The binder in this study covers a patch of loops and neighboring strands on a cupin domain-containing protein from Burkholderiales. This surface mixes small polar residues with a few hydrophobic and charged side chains. The binder itself is a 73-residue miniprotein with three helices.

Target sequence: MKFTKAITNTLGMLLFVSASFTFAQSTGLARALVTQGDVSIPNREAIIDNVKVIPAGTSGWHTHPGEESTYVSDGNLVLLVAGQPERKLAAGEGFVISAGVVHNIRNEGSKSVNLISVYVVEKGKPLASPAPAPKN

Starting binder: MSEEEEEEDDELIVKAMKEAYRKAKKYKKEGNPEKIREVYRDLVDELNELYDGQFNFSYEEVVALVDYLGELQ

Folding the sequences together gives this model.
Amino acid sequence: MKFTKAITNTLGMLLFVSASFTFAQSTGLARALVTQGDVSIPNREAIIDNVKVIPAGTSGWHTHPGEESTYVSDGNLVLLVAGQPERKLAAGEGFVISAGVVHNIRNEGSKSVNLISVYVVEKGKPLASPAPAPKN
Amino acid sequence: MSEEEEEEDDELIVKAMKEAYRKAKKYKKEGNPEKIREVYRDLVDELNELYDGQFNFSYEEVVALVDYLGELQ
Repeated sequence: MKFTKAITNTLGMLLFVSASFTFAQSTGLARALVTQGDVSIPNREAIIDNVKVIPAGTSGWHTHPGEESTYVSDGNLVLLVAGQPERKLAAGEGFVISAGVVHNIRNEGSKSVNLISVYVVEKGKPLASPAPAPKN
Repeated sequence: MSEEEEEEDDELIVKAMKEAYRKAKKYKKEGNPEKIREVYRDLVDELNELYDGQFNFSYEEVVALVDYLGELQ
């Protein structure tokens, strides 16, 4: 999937910066915190989110400051990981994303996708950081 | 909640998004930005009401979603 590239000008930057924010954000995806707590690794925490991805929804390309282990609890998910072929995952399947690895998820179906996502990440950093789409 | 109820909700979401795209495209052609904003606000409200506040979809996410869906057409 390709997003239209933002046009950047010097003094007109405000208008085109707003368009760039649109490409960097998730769409049709929401997280609800299930639990959060300390782990034995210093300056790390565990987070469990319930994640809803409605039809056509996507996370956008992003990274986490730690490991993600995700279970697909309902629906069919498309997983994109930088440097890897696309994977399709059904309910009952899962995946692991290492810290700093650029990835994206999409719901290409007409049914919502539910995920249980477990993160073990650095405290005090954003859980997700937008990243540019990888070159392929 | 049963699988049949979730499937009905998903069908309503897809229908609502397609209708919002259609209305926004019409009002864009008519040069009516206030009506476009109203279309997207109504969709955001409907989506967040469907899930009883468990999930909070933002206006910007919904606008981007509908625009993305339109680019796939």

Every structure and binding outcome here is computed, and none is measured.

At the start, binder helix 1 lies against the target's I54, P55, K111 and S112, and helix 2 reaches K52 and I54. The following binder loop puts F55 and F57 on the strand around the target's A30, while helix 3 meets the target's S26, T27 and A56. Each variant makes one mutation in the best design so far and is compared with it.

## Position 6, methionine

Q: What does E to M at position 6 do in helix 1?

A: The predicted effect is neutral, and the starting design stays. Binder E6 sits near the target's D74, a pairing of like charges. Methionine removes that pairing and rests against D74, but binder L65 loses contact with the target's T27. The two changes may offset each other.

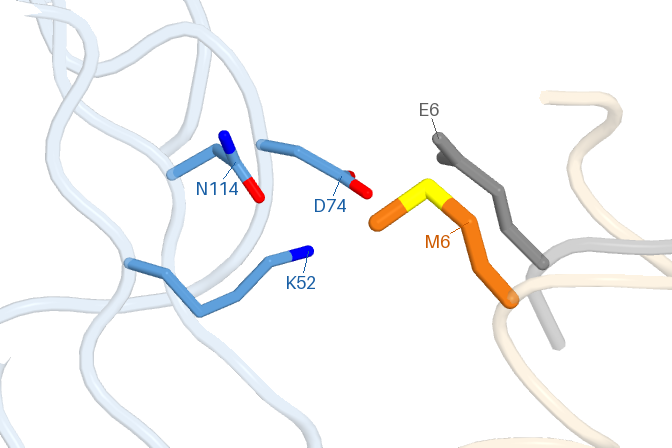
E to M at position 6 near target K52, D74 and N114, with the old side chain gray, the new one orange and target residues blue. The close-ups each come from a single predicted structure, whose polar contacts are dashed; the text counts only contacts that most of the models share.

## Position 68, arginine

Q: How does Y to R at position 68, in helix 3, fare?

A: It is predicted to stabilize the complex greatly, and it is carried forward. The tyrosine only grazes the target's A56, whereas arginine hydrogen-bonds to the A56 backbone and lies against the target's T58. A flexible hydrogen-bond donor plausibly suits this loop better than a stiff ring.

The binder also shifts. Its E6 gains a hydrogen bond to the target's N114, while its L47, Y51 and F55 each give up a contact, so the benefit may extend beyond the new side chain.

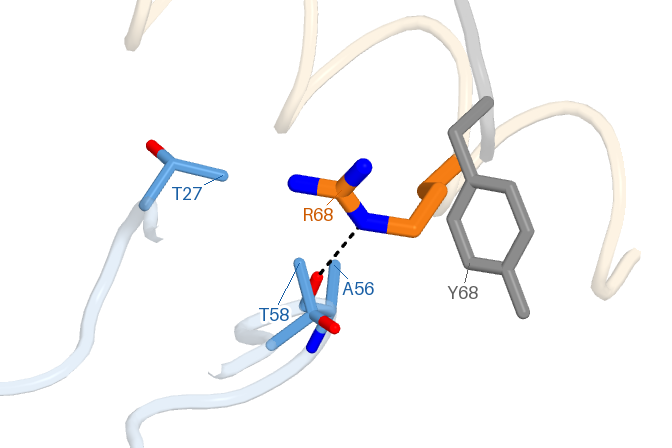
Y to R at position 68 with target T27, A56 and T58, the old binder overlaid on the new pose.

## Position 55, tyrosine

Q: What follows from F to Y at position 55, in the binder's loop?

A: This variant is less likely to bind, by the model, so F55 stays. Phenylalanine spans the target's G28, L29, A30, K52 and I54. Tyrosine keeps the first three but loses K52 and I54, though binder E6 picks up contact with K52. The added hydroxyl may keep the ring from settling against the hydrophobic I54.

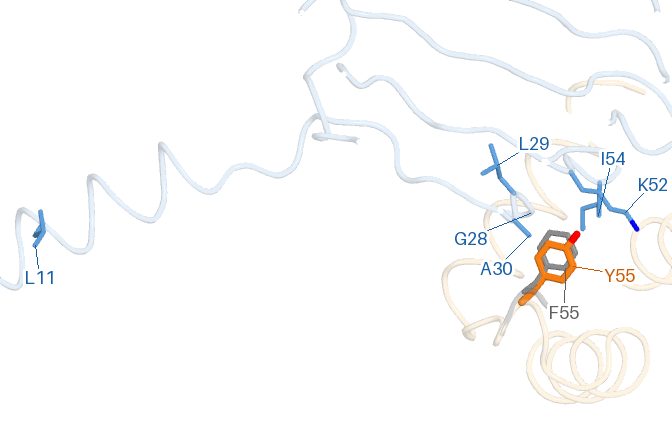
F to Y at position 55 with target L11, G28, L29, A30, K52 and I54.

## Position 7, leucine

Q: Does E to L at position 7, in helix 1, change the picture?

A: The score is about level, and the mutation is not kept. Binder E7 forms a salt bridge with the target's K111, while leucine makes no lasting contact. That bridge appears to contribute little, as is common for charge pairs exposed to water.

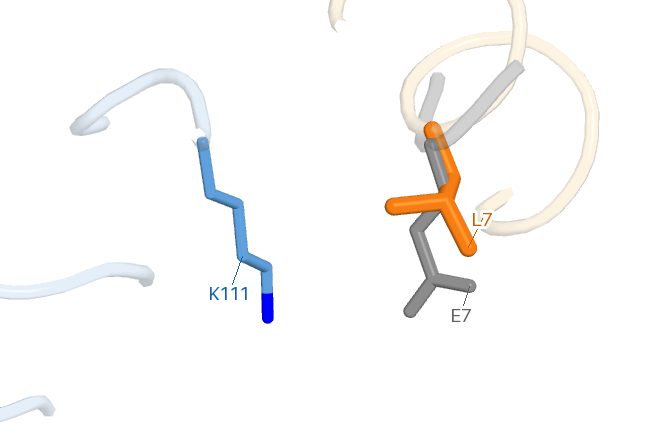
E to L at position 7 beside target K111.

## Position 55, arginine

Q: What about F to R at position 55?

A: It is predicted to impair binding and is dropped. Arginine merely brushes the target's G28, L29 and A30, and it loses K52 and I54. Binder Y51 also comes away from I54. Together with the tyrosine result, this suggests that the site prefers a fully nonpolar side chain.

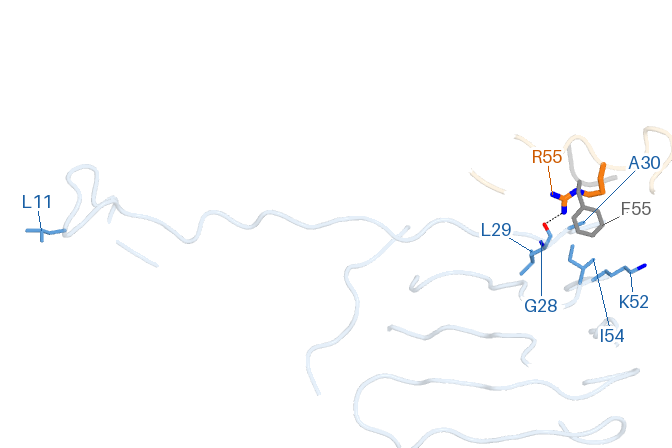
F to R at position 55 with target L11, G28, L29, A30, K52 and I54.

## Position 61, aspartate

Q: What happens with E to D at position 61, in helix 3?

A: The predicted effect is negative, so E61 remains. Glutamate lies against the target's T27 while its own backbone hydrogen-bonds to that residue. Aspartate keeps the bond and the charge but loses the packing, probably because it is one carbon shorter.

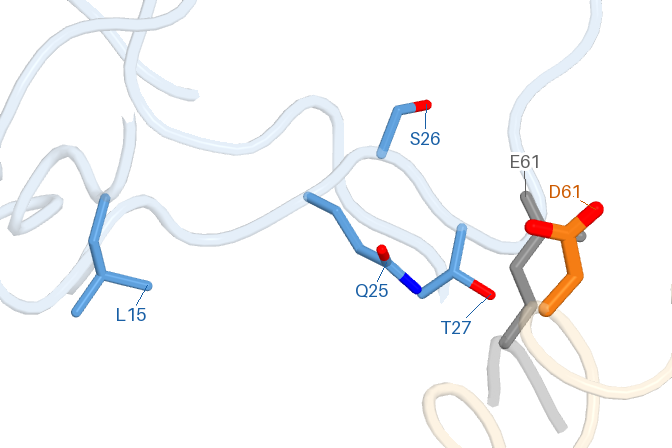
E to D at position 61 with target L15, Q25, S26 and T27.

## Position 23, leucine

Q: How does the model treat K to L at position 23, in helix 1?

A: It is predicted to improve binding, and it joins R68 in the best design so far. Neither residue makes a steady contact with the target, so the interface does not explain the gain. Leucine might support the binder's own fold, but that is conjecture.

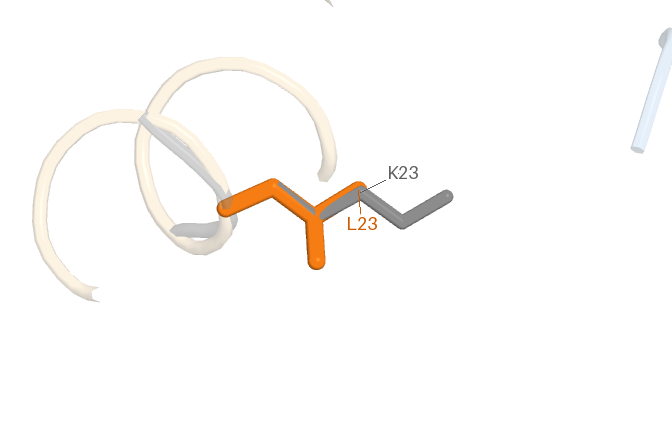
K to L at position 23, with the old binder overlaid on the new pose and no target residue near enough to draw.

## Position 64, glutamine

Q: What comes of A to Q at position 64, in helix 3?

A: Predicted binding is essentially unchanged, and A64 stays. Alanine only skims the target's T27, and the longer glutamine packs against it. There is room for a larger side chain, but the extra contact brings no clear reward.

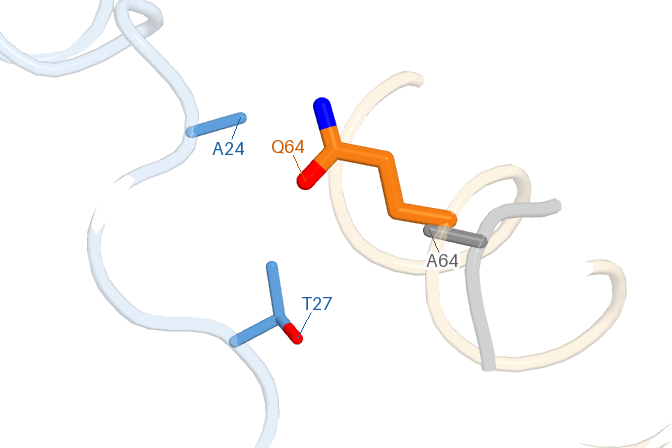
A to Q at position 64 with target A24 and T27.

## Position 57, histidine

Q: Where does F to H at position 57, in the loop, leave the design?

A: The variant ties by the score and is not adopted. Phenylalanine rests on the target's I54, while histidine sits against T27 and G28 and hydrogen-bonds to the G28 backbone. As the binder shifts, its L69 and L72 gain contact with the target's A56, but its I13 and V14 lose their hold on I54, P55 and S110. This looks like an even trade.

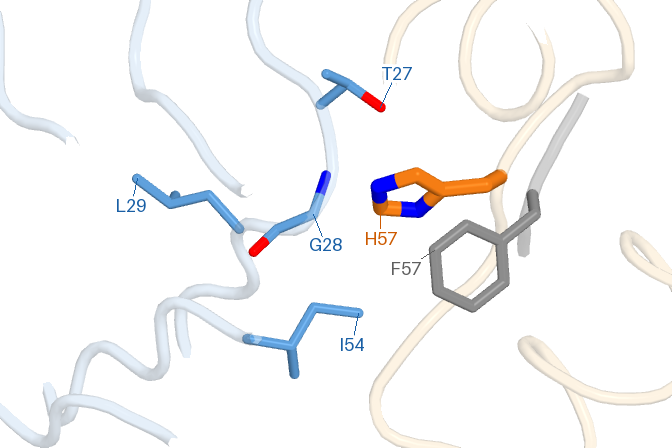
F to H at position 57 with target T27, G28, L29 and I54.

## Position 54, proline

Q: What is the effect of Q to P at position 54, in the same loop?

A: It is predicted to destabilize the complex, so Q54 stays. Glutamine lightly touches the target's A30 and K52, and proline brushes only A30. So small a loss hardly explains the result. Proline's restricted backbone may be awkward right beside binder F55.

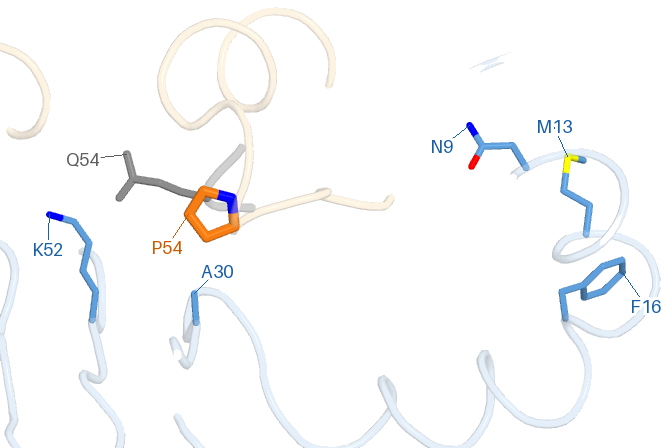
Q to P at position 54 with target N9, M13, F16, A30 and K52.

## Position 68, asparagine

Q: How does R to N at position 68 compare?

A: It is superior by the score and becomes the best design so far, with L23 retained. In the preceding model, arginine bonds to the target's A56 backbone but also presses against the target's R106, another positive charge. Asparagine hydrogen-bonds to the backbones of both F23 and A56 on the target and packs against both.

The binder shifts again, adding contacts from its D10 to the target's P55 and from its E61 and A64 to T27. Tyrosine, arginine and asparagine together suggest that this position rewards bonds to the target backbone, ideally without a positive charge.

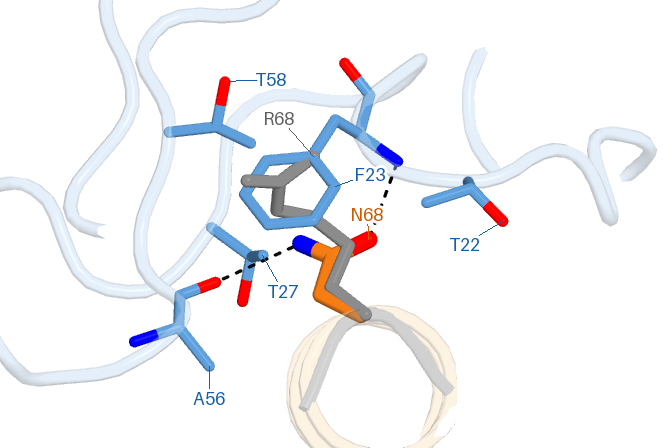
R to N at position 68 with target T22, F23, T27, A56 and T58, the old binder overlaid on the new pose.

## Position 61, glutamine

Q: What does E to Q at position 61 bring?

A: The model sees no real difference, and E61 is retained. Glutamine has the same reach and preserves both the packing and the backbone hydrogen bond with the target's T27. The negative charge seems dispensable.

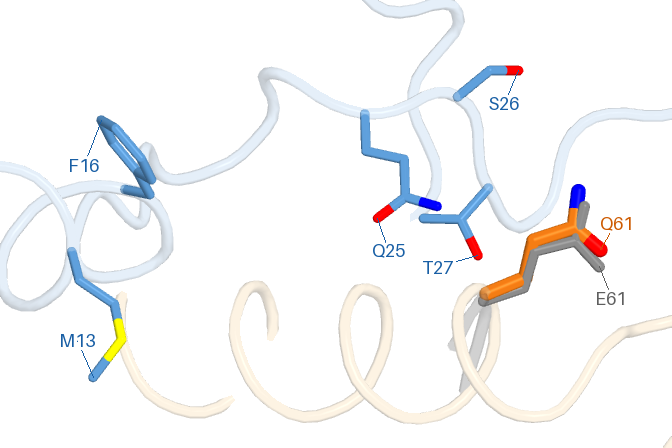
E to Q at position 61 with target M13, F16, Q25, S26 and T27.

## Position 61, valine

Q: And E to V at position 61?

A: The predicted effect is strongly negative, and the variant is set aside. Valine still packs against the target's T27, but the backbone hydrogen bond disappears. Binder I13, F57 and A64 also lose contact with the target's I54, G28 and T27, respectively. A short, branched residue may disturb how helix 3 sits. Of the residues tried here, only glutamate and glutamine provide both the bond and the packing.

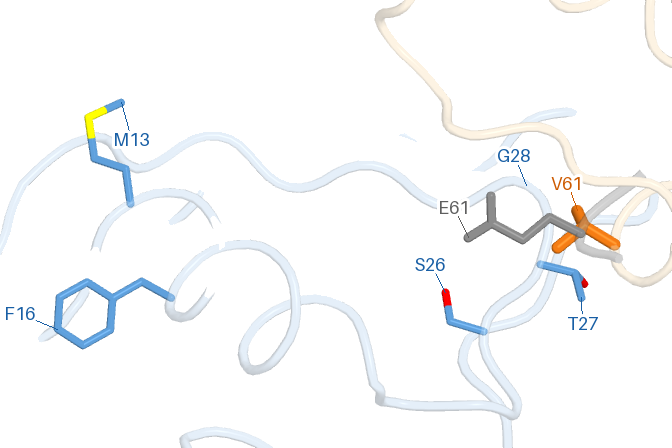
E to V at position 61 with target M13, F16, S26, T27 and G28.

## Position 69, phenylalanine

Q: How does L to F at position 69, in helix 3, turn out?

A: Its predicted effect is negligible, so L69 stays. Both residues make only glancing contact with the target's A56. Binder M17 and L72 gain contact with A56, while binder D10 and I13 lose P55 and I54. The larger ring seems only to redistribute the packing.

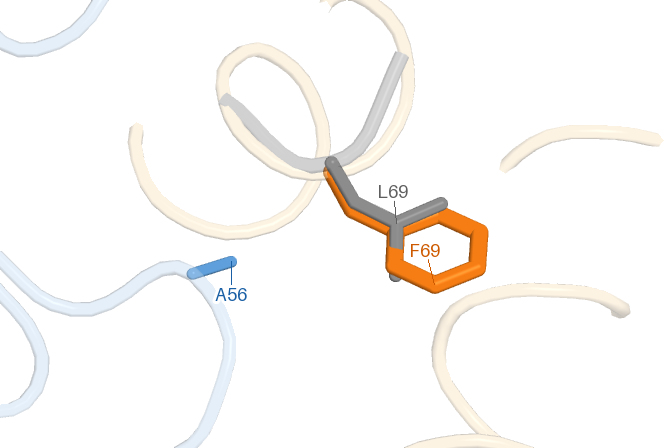
L to F at position 69 beside target A56.

## Position 62, glutamine

Q: What does the model make of V to Q at position 62, in helix 3?

A: The variant is far less likely to bind, by the model, and V62 stays. Valine just grazes the target's T27, and glutamine has no steady contact. More losses appear in helix 1, where binder I13 and M17 leave the target's P55 and binder V14 leaves S110. Valine may help hold the binder's helices in register, a job a polar residue would do poorly.

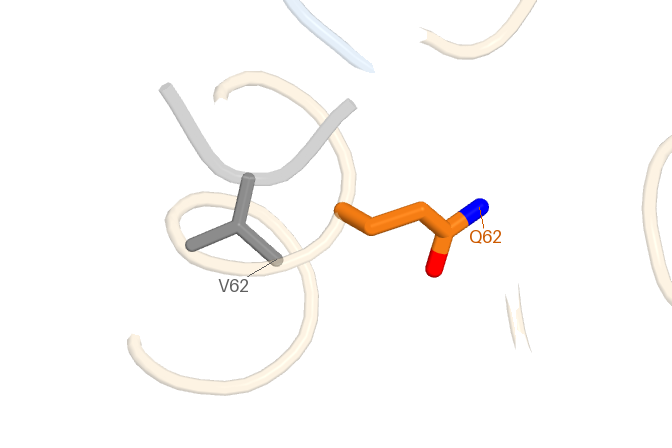
V to Q at position 62, with no target residue near enough to draw.

## Position 60, leucine

Q: What results from E to L at position 60, also in helix 3?

A: It is predicted to destabilize the complex severely and is discarded. Glutamate has no steady target contact, and leucine only brushes the target's Q25. Farther along the helix, binder N68 loses its bond and packing with the target's F23, and binder E71 leaves T22. Those losses probably outweigh a new contact between binder E6 and the target's K52, though their cause is unclear.

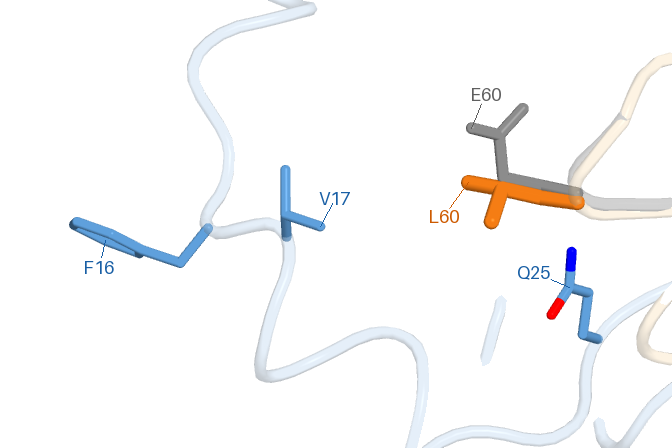
E to L at position 60 with target F16, V17 and Q25.

## What this target wants

The best design overall carries K to L at position 23 and Y to N at position 68. It is far superior to the start by the score, and its interface is predicted with confidence.

Final binder: MSEEEEEEDDELIVKAMKEAYRLAKKYKKEGNPEKIREVYRDLVDELNELYDGQFNFSYEEVVALVDNLGELQ

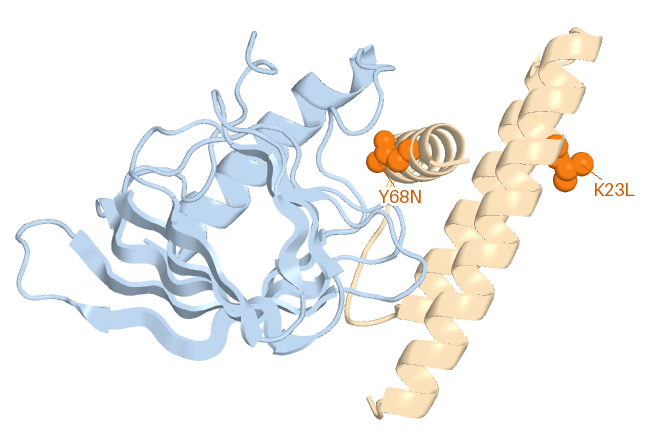
The final complex, with the target pale blue, the binder pale orange and the side chains that differ from the start as orange spheres.

The predictions favor a hydrophobic center on the target's I54 and P55, supplied by binder I13, V14, M17, Y51, F55 and F57. Position 55 does best with phenylalanine, which also covers the target's G28 to A30, while position 57 tolerates histidine.

Around that center, the models place polar contacts. Binder D10 bonds to the target's S112, and binder E6 pairs with K52 and N114, although methionine at position 6 scored as well in the starting design. In helix 3, the predictions favor glutamate or glutamine at position 61 against the target's T27, and a small, neutral amide at position 68 to bridge the backbones of F23 and A56. Added bulk at positions 64 and 69 gains nothing evident.

Binder residues with little target contact matter too: the predictions prefer L23, Q54, E60 and V62 to the alternatives tried. They argue against tyrosine or arginine at 55, proline at 54, leucine at 60, the short aspartate or valine at 61, and glutamine at 62.